The surface covered by this antibody Fv, on a putative esterase from Bacillota, was a stretch of β-strands bearing both charged and hydrophobic side chains, together with a polar loop and the N-terminal segment. The structures were computed rather than measured, as was each judgment of whether a mutation strengthened, weakened or preserved binding.

Target sequence: MNINPYQHHAKYYETDQMGIIHHSNYIRWFEEARIDFMNQIGLTYKTMEEEGIISPVLEINCKYLKMMYFDDIATIKLKISSYTGVRFTFEYEIYNQNKQLCTIGSSSHCFMNRKNRPISLKKLKPEFDELFKKLLAK

Starting Fv: VH: QVQLQESGPGLVKPSQTLSLTCSFSGFSLSTYFIDAGWIRQPSGKGLEWLAYIDWNGRKLYNPSLKSRLTISKDTSKNQVSLKITSVTAADTAVYFCARDRNFYYDYWGQGTLVTVSS VL: DIQMTQSTSSLSASVGDRVTITCRASQRLWKQVAWYQQKPGKAVKLLIYYADSLQSGVPSRFSGSGSGTDYTLTISSLQQEDFATYFCQQYANDPYTFGQGTKLEIK

Co-folded model of the target and the binder:
């Protein structure tokens, strides 16, 4: 399955006093990329919410390898690196416009119902379960 | 079917300009996140990246060769071109074009041999 | 520049053998490694990306592994069509660099 990366044009208001992209904005870029990824595979957040499924972030890791600046063009690649039916993990890579790796990261997630109880996609949404299995990096 | 085909002169004299063209079929060069690159291989040697041009027309060159290289794209013809000025025998190689999607080359052409000889 | 080193330039093997080809990066990568297969007169073929992800249409006997500086390509049961030259490539930093290649020859 061909998943396009997400592209973010770094904004002036995303910079800190040193004139570099503030480290917190990379986490927001991860979220933008996740939303874009879910849209591309047909599992929009709206669709999941209509089905009574929420997917909170449990943990995020972000390692900064090169600074990024206002007006840089960030290309954000992500993939599903693990999936258990109840939990899943994304891995992220952010490249600048010169194809240099600037940031790596990961995020872990679970599926929950509206009562904030963990759920398994295998039981409740087998079509979503099969999609995550296909997307798992092997 | 995604296909790439290199076209080049075969033989070029020293000090001249080497011009190469890559024709693409099965997709459009205006597609988001589809870039194109040139790689060469001298006989019995490894692969050397030369240049790429991204889907927006932004260019990047191998720094050791940058002063002699020009990459260009014609989206109306679905073609990418490379020029190498002031060629020498060291520029004798098989030249490949390749499609860059997701930062690695997923489709390559068959290559075209260019010999620099008087 | 990040250098990619394939210390073995030539390797002899028989059909059915398990073959491992190694590649070492001059500095740590975070799995930005691809593997390619080259046969004379034919288009180069992508086998593996992100160190261990199999490209669509590539037989499952091919696999990749590695982290940090050390990466490997494995062919679990060598077939006649697998005799070729194999290159690793890093794509973490410009310029993207290739290993020198490992030629896999019939024994």
């Amino acid at each position: 399955m061909n998943i396009n990366p997400y592209q973010h044009h770094a904004k002036y208001y995303e910079t800190d006093q040193m004139g570099i992209i503030h480290h917190s904005n990379y986490i927001r870029w991860f979220e933008e990329a996740r939303i874009d990824f879910m849209n591309q595979i047909g599992l929009t957040y709206k669709t999941m919410e209509e089905e009574g499924i929420i997917s909170p972030v449990l943990e995020i890791n972000c390692k900064y390898l090169k600074m990024m600046y206002f007006d840089d063009i960030a290309t954000i690649k992500l993939k599903i690196s693990s999936y258990t039916g109840v939990r899943f993990t994304f891995e992220y890579e952010i490249y600048n416009q010169n194809k240099q790796l600037c940031t790596i990261g990961s995020s872990s997630h679970c599926f929950m119902n509206r009562k904030n109880r963990p759920i398994s996609l295998k039981k409740l949404k087998p079509e979503f379960d099969e999609l995550f299995k296909k997307l798992l990096a092997k | 079917q995604v296909q790439l085909q290199e076209s080049g002169p075969g033989l070029v004299k020293p000090s001249q300009t080497l011009s190469l063209t890559c024709s693409f079929s099965g997709f459009s060069l205006s597609t988001y996140f589809i870039d194109a690159g040139w790689i060469r291989q001298p006989s019995g040697k490894g692969l050397e990246w030369l240049a790429y041009i991204d889907w927006n027309g932004r260019k990047l060159y191998n720094p050791s060769l940058k002063s002699r290289l020009t990459i260009s794209k014609d989206t109306s013809k679905n073609q990418v071109s490379l020029k190498i000025t002031s060629v020498t025998a060291a520029d004798t190689a098989v030249y490949f074009c390749a499609r860059d999607r997701n930062f690695y080359y997923d489709y390559w052409g068959q290559g075209t041999l260019v010999t620099v000889s008087s | 520049d990040i250098q990619m080193t394939q210390s073995t330039s030539s390797l002899s093997a028989s059909v059915g053998d398990r073959v491992t080809i190694t590649c070492r990066a001059s500095q740590r990568l975070w799995k930005q490694v691809a593997w390619y297969q080259q046969k004379p007169g034919k288009a180069v073929k992508l086998l593996i990306y992100y160190a261990d992800s199999l490209q669509s249409g590539v037989p499952s006997r091919f696999s990749g592994s590695g982290s940090g500086t050390d990466y490997t390509l494995t062919i679990s049961s060598l077939q006649q069509e697998d005799f070729a030259t194999y290159f690793c490539q890093q794509y973490a930093n410009d310029p993207y660099t290739f290993g020198q290649g490992t030629k896999l020859e019939i024994k």

Numbering is sequential along each chain, and residues without a heavy-chain or light-chain label belong to the target. In the starting model, the heavy chain covered the N-terminal segment, the light chain lay over the strands, and both met the loop at Lys99, which formed salt bridges with heavy-chain Asp35 and Asp100. Each candidate was made from the best design so far, the incumbent, and compared with it.

The first candidate was heavy-chain Tyr52Trp/Phe103Ser. The tyrosine, in CDR-H2, had rested against Lys99, and the phenylalanine, in CDR-H3, against Thr75, Lys77, Tyr95 and Lys99. By prediction, the pair probably impaired binding severely. No reliable pose emerged. Serine may have emptied a space that needed a ring, although the bulkier tryptophan could also have been responsible.

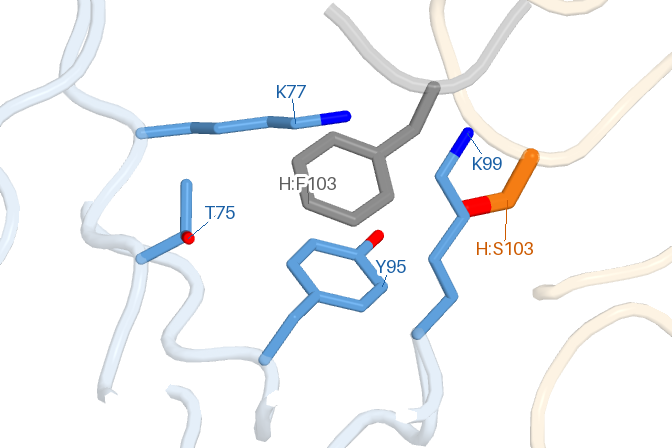
Heavy-chain Phe103Ser, with the old side chain in gray, the new one in orange, and target Thr75, Lys77, Tyr95 and Lys99 in blue. Dashes in these pictures mark polar contacts in a single prediction; a bond that most other predictions lack is treated as absent in the text.

Heavy-chain Arg58Trp replaced a CDR-H2 arginine that lay against Gln97 and hydrogen-bonded to its backbone and to Asn98. Upon this mutation, the complex was predicted to form far less readily. The Fv could not be placed with confidence, perhaps because a rigid indole could not mimic a flexible donor reaching into a polar loop.

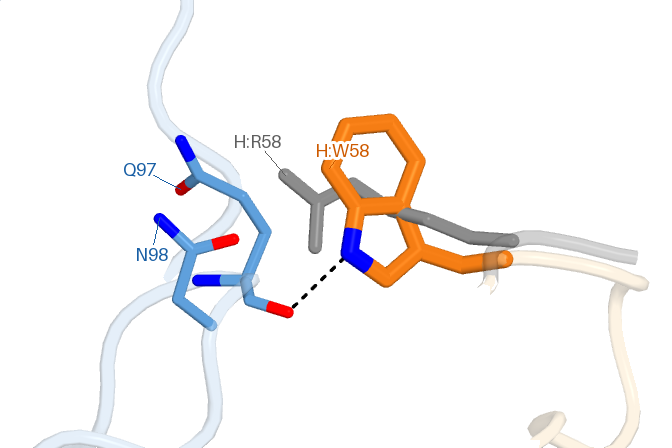
Heavy-chain Arg58Trp beside target Gln97 and Asn98.

Heavy-chain Arg101Leu changed a CDR-H3 residue that touched Asn2 and hydrogen-bonded to Asn4. The computed verdict on binding was much worse. No dependable structure resulted, but leucine's side chain cannot hydrogen-bond and presumably suited these asparagines poorly.

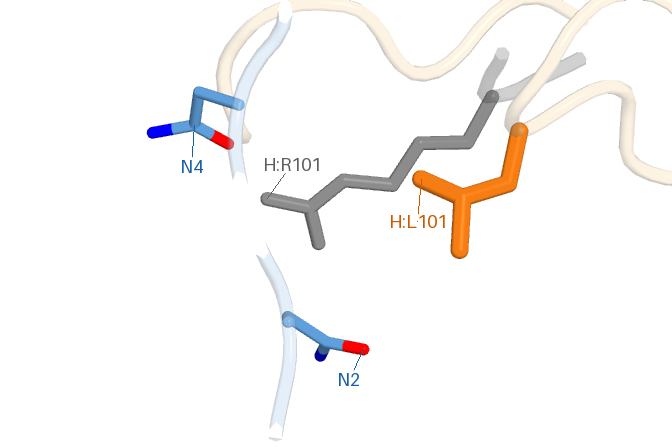
Heavy-chain Arg101Leu beside target Asn2 and Asn4.

In heavy-chain Arg58Lys/light-chain Trp30Tyr, the arginine at Gln97 and Asn98 changed along with a CDR-L1 tryptophan lying on Lys63, Leu65 and Ile104. Relative to the incumbent, the pair seemed to favor complex formation in the model, and both mutations were carried forward. Lysine kept the hydrogen bonds but no longer packed against Gln97, while tyrosine covered the tryptophan's patch and also reached Leu101. Each preserved its predecessor's chemistry in a smaller side chain, and either could have supplied the gain.

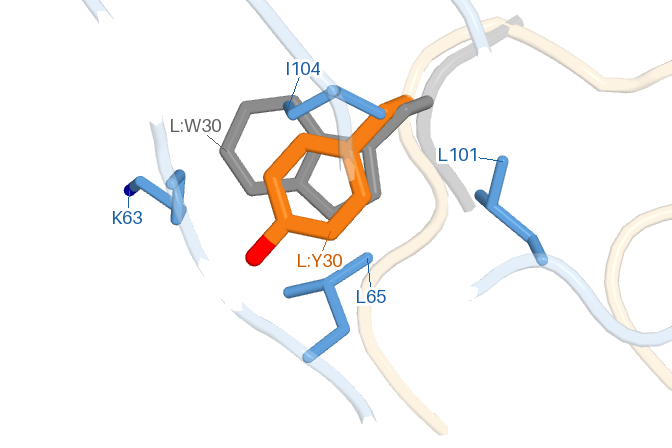
Light-chain Trp30Tyr with target Lys63, Leu65, Leu101 and Ile104.

Light-chain Tyr96Ala altered a CDR-L3 residue that leaned on Lys99 and hydrogen-bonded to its backbone. This variant showed far poorer predicted binding. Its placement was uncertain, and the likely cause was that alanine offered neither the ring nor the hydroxyl.

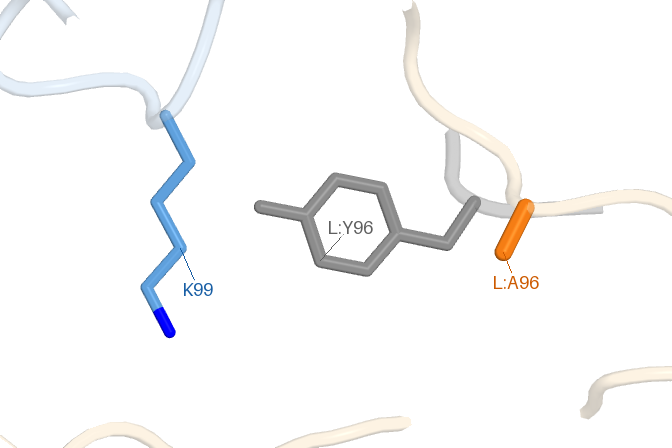
Light-chain Tyr96Ala beside target Lys99.

Heavy-chain Tyr32Pro fell at a CDR-H1 position with no consistent target contact. It rendered the Fv a more potent binder in the prediction, and this candidate became the incumbent. Proline made no steady contact either, and light-chain Gln32 stopped packing against Glu93, so the contacts did not explain the gain. Proline may have stiffened the loop carrying heavy-chain Phe33, which lay on Asn4, Pro5 and Gln7.

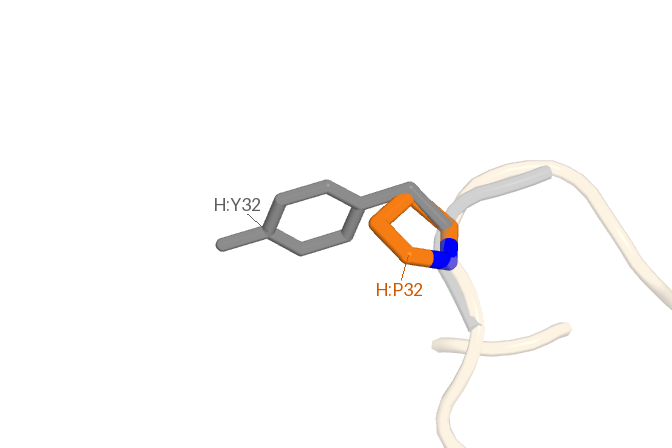
Heavy-chain Tyr32Pro, with no target residue near enough to draw.

Heavy-chain Trp55Tyr/Arg101Glu exchanged a tryptophan that only grazed Gln7 and the arginine at Asn2 and Asn4. The computation indicated that the pair probably impaired binding greatly. There was no trustworthy pose to inspect. Together with the leucine result, this suggested a need for arginine's reach or hydrogen-bond donors, though the glutamate was not tested alone.

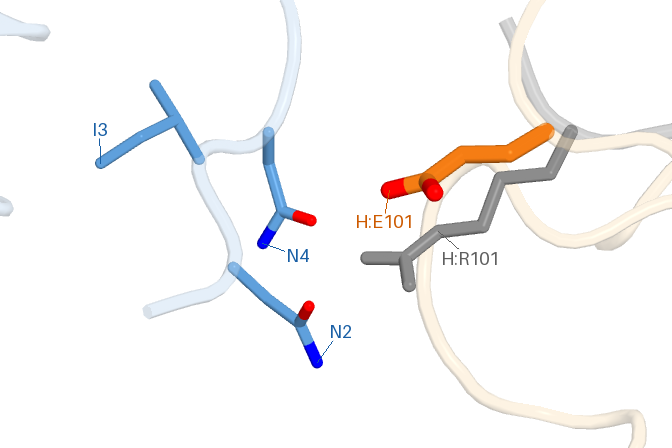
Heavy-chain Arg101Glu with target Asn2, Ile3 and Asn4.

Heavy-chain Asp54Asn neutralized a CDR-H2 residue that had no lasting contact with the target. Upon this mutation, the modelled complex formed about as readily, and the incumbent stayed. Asparagine also found no steady partner, suggesting that this charge mattered little.

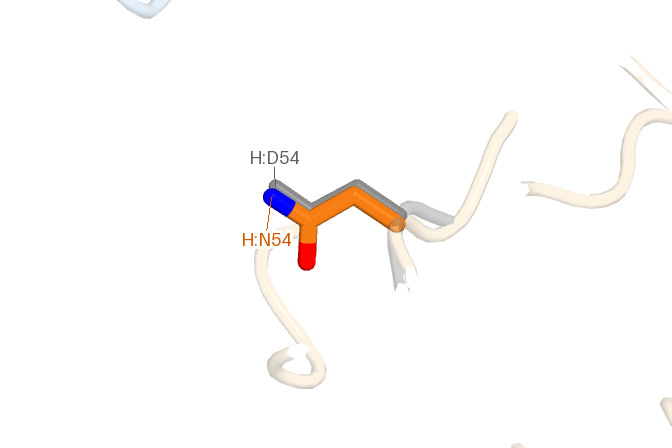
Heavy-chain Asp54Asn, with no target residue within drawing distance.

Heavy-chain Lys58Tyr/Leu60Tyr replaced the lysine bonded to Asn98 and the Gln97 backbone, and a leucine that just brushed Asn98. The verdict on predicted binding was a steep decline. Heavy-chain Tyr60 gained a hydrogen bond to the Gln97 backbone, but heavy-chain Tyr58 held no stable contact. As with tryptophan earlier, a ring appeared to be a poor substitute for the flexible, positively charged donor, although the second tyrosine may have contributed.

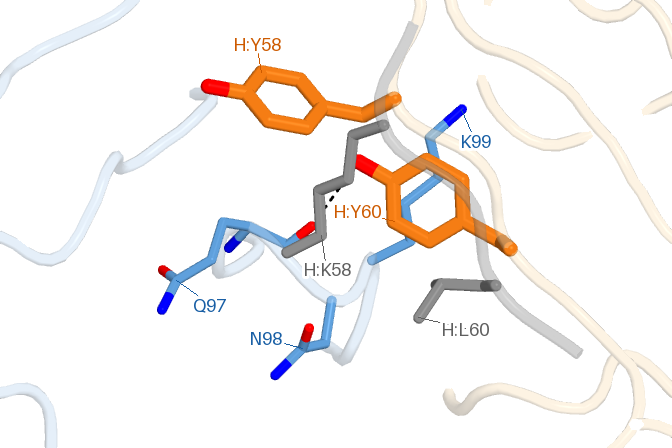
Heavy-chain Lys58Tyr/Leu60Tyr with target Gln97, Asn98 and Lys99.

Light-chain Tyr30Arg changed the ring then resting on Lys63, Leu65 and Ile104. Relative to the incumbent, it seemed to strongly disfavor complex formation in the model. No convincing pose was found. Both tryptophan and tyrosine could cover this largely hydrophobic patch, whereas arginine probably brought an unwelcome positive charge near Lys63.

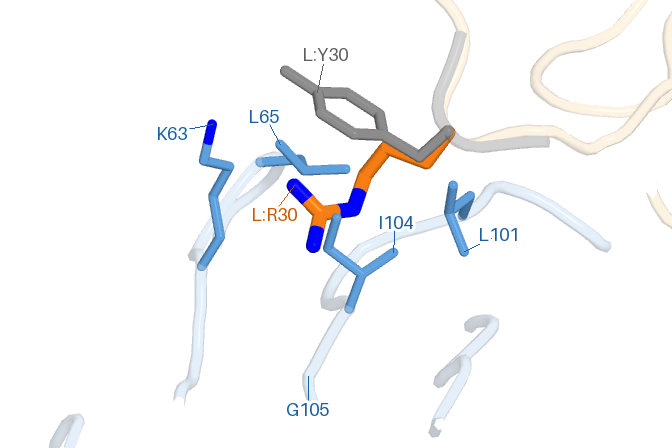
Light-chain Tyr30Arg laid onto the earlier design's pose, with target Lys63, Leu65, Leu101 and Ile104.

Light-chain Asp94Leu replaced a CDR-L3 aspartate in marginal contact with Asn98 and Gln100. The variant showed better computed binding and became the incumbent. Leucine settled against Lys99, while heavy-chain Asn102 ceased packing against Lys77. A lysine has a long hydrocarbon stem beneath its charge, and covering that stem plausibly accounted for the gain.

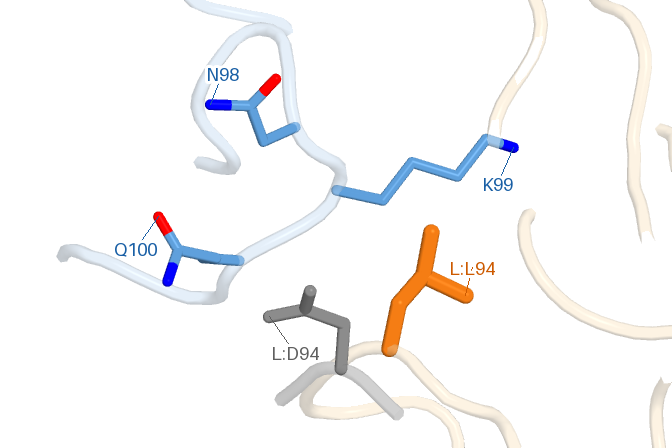
Light-chain Asp94Leu with target Asn98, Lys99 and Gln100.

Light-chain Gln32Arg/Tyr96Leu altered a glutamine that hydrogen-bonded to Glu93 and touched Leu101, and a tyrosine that by then only skimmed Lys99. The pair rendered the Fv far less potent in predicted binding. The pose was unresolved. Arginine might have been too long to exploit Glu93's charge, but the earlier alanine result made loss of the tyrosine equally suspect.

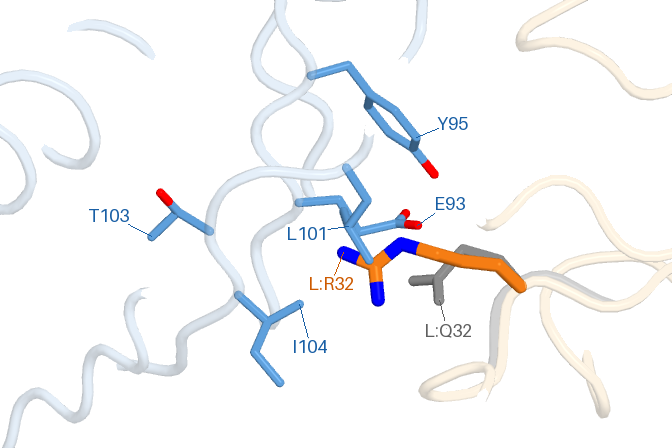
Light-chain Gln32Arg laid onto the earlier design's pose, with target Glu93, Tyr95, Leu101, Thr103 and Ile104.

Heavy-chain Leu60His/light-chain Gln32Met changed the leucine, now against Asn98, and the same glutamine at Glu93 and Leu101. As modelled, the pair probably weakened binding sharply. The new contacts could not be assigned reliably. Methionine lacks the amide that bonded to Glu93, a plausible cause, although the histidine's effect could not be separated.

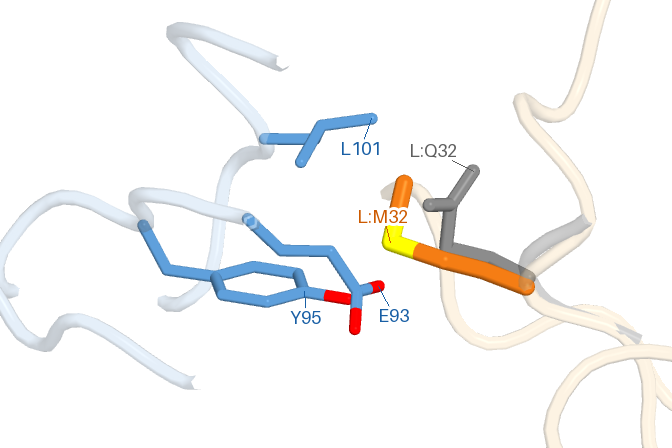
Light-chain Gln32Met laid onto the earlier design's pose, with target Glu93, Tyr95 and Leu101.

Heavy-chain Phe103Tyr added a hydroxyl to the ring seated among Thr75, Lys77, Tyr95 and Lys99. Upon this mutation, the complex was expected to form about as readily, and the incumbent was retained. Tyrosine preserved the packing and hydrogen-bonded to Thr75. The new bond may merely have repaid the cost of taking the hydroxyl out of water.

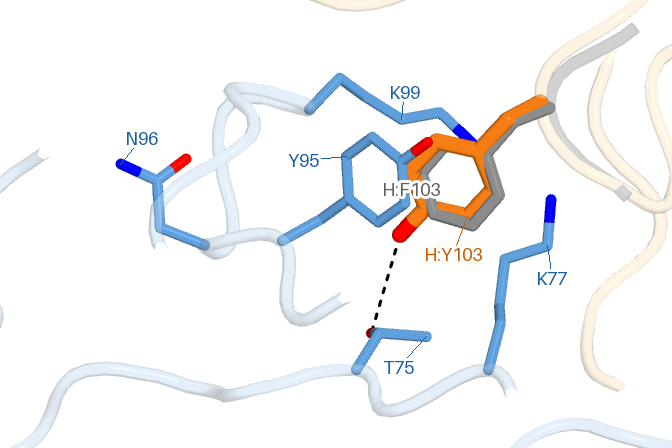
Heavy-chain Phe103Tyr with target Thr75, Lys77, Tyr95 and Lys99.

The best design overall carried heavy-chain Tyr32Pro/Arg58Lys and light-chain Trp30Tyr/Asp94Leu. Its interface was modelled with confidence, and it was predicted to bind far better than the start.

Final Fv: VH: QVQLQESGPGLVKPSQTLSLTCSFSGFSLSTPFIDAGWIRQPSGKGLEWLAYIDWNGKKLYNPSLKSRLTISKDTSKNQVSLKITSVTAADTAVYFCARDRNFYYDYWGQGTLVTVSS VL: DIQMTQSTSSLSASVGDRVTITCRASQRLYKQVAWYQQKPGKAVKLLIYYADSLQSGVPSRFSGSGSGTDYTLTISSLQQEDFATYFCQQYANLPYTFGQGTKLEIK

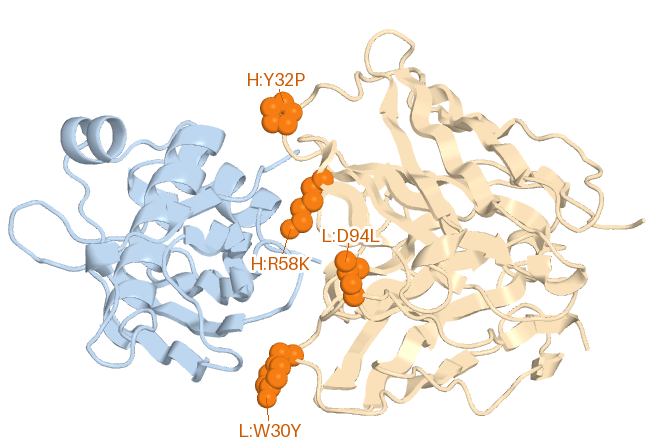
The final complex, with the target in pale blue, the binder in pale orange and the side chains that differ from the start as orange spheres.

The predictions favored a binder that enclosed Lys99, with heavy-chain Asp35 and Asp100 meeting its charge and heavy-chain Tyr52 and light-chain Leu94 packed around it. Nearby, they accepted either phenylalanine or tyrosine at heavy-chain 103 and favored keeping light-chain Tyr96. Against the polar loops they preferred long, positively charged donors: lysine or arginine at heavy-chain 58 and arginine at heavy-chain 101. Over the strands they favored an aromatic ring at light-chain 30, and the best model had light-chain Gln32 bonded to Glu93 and light-chain Lys31 and Tyr50 engaging Glu91. Proline was preferred at heavy-chain 32, just outside the contact surface.

The predictions argued against tryptophan at heavy-chain 58, leucine at heavy-chain 101, arginine at light-chain 30 and alanine at light-chain 96. Replacing light-chain Gln32 or removing the ring at heavy-chain 103 also looked risky, though that evidence came only from paired mutations.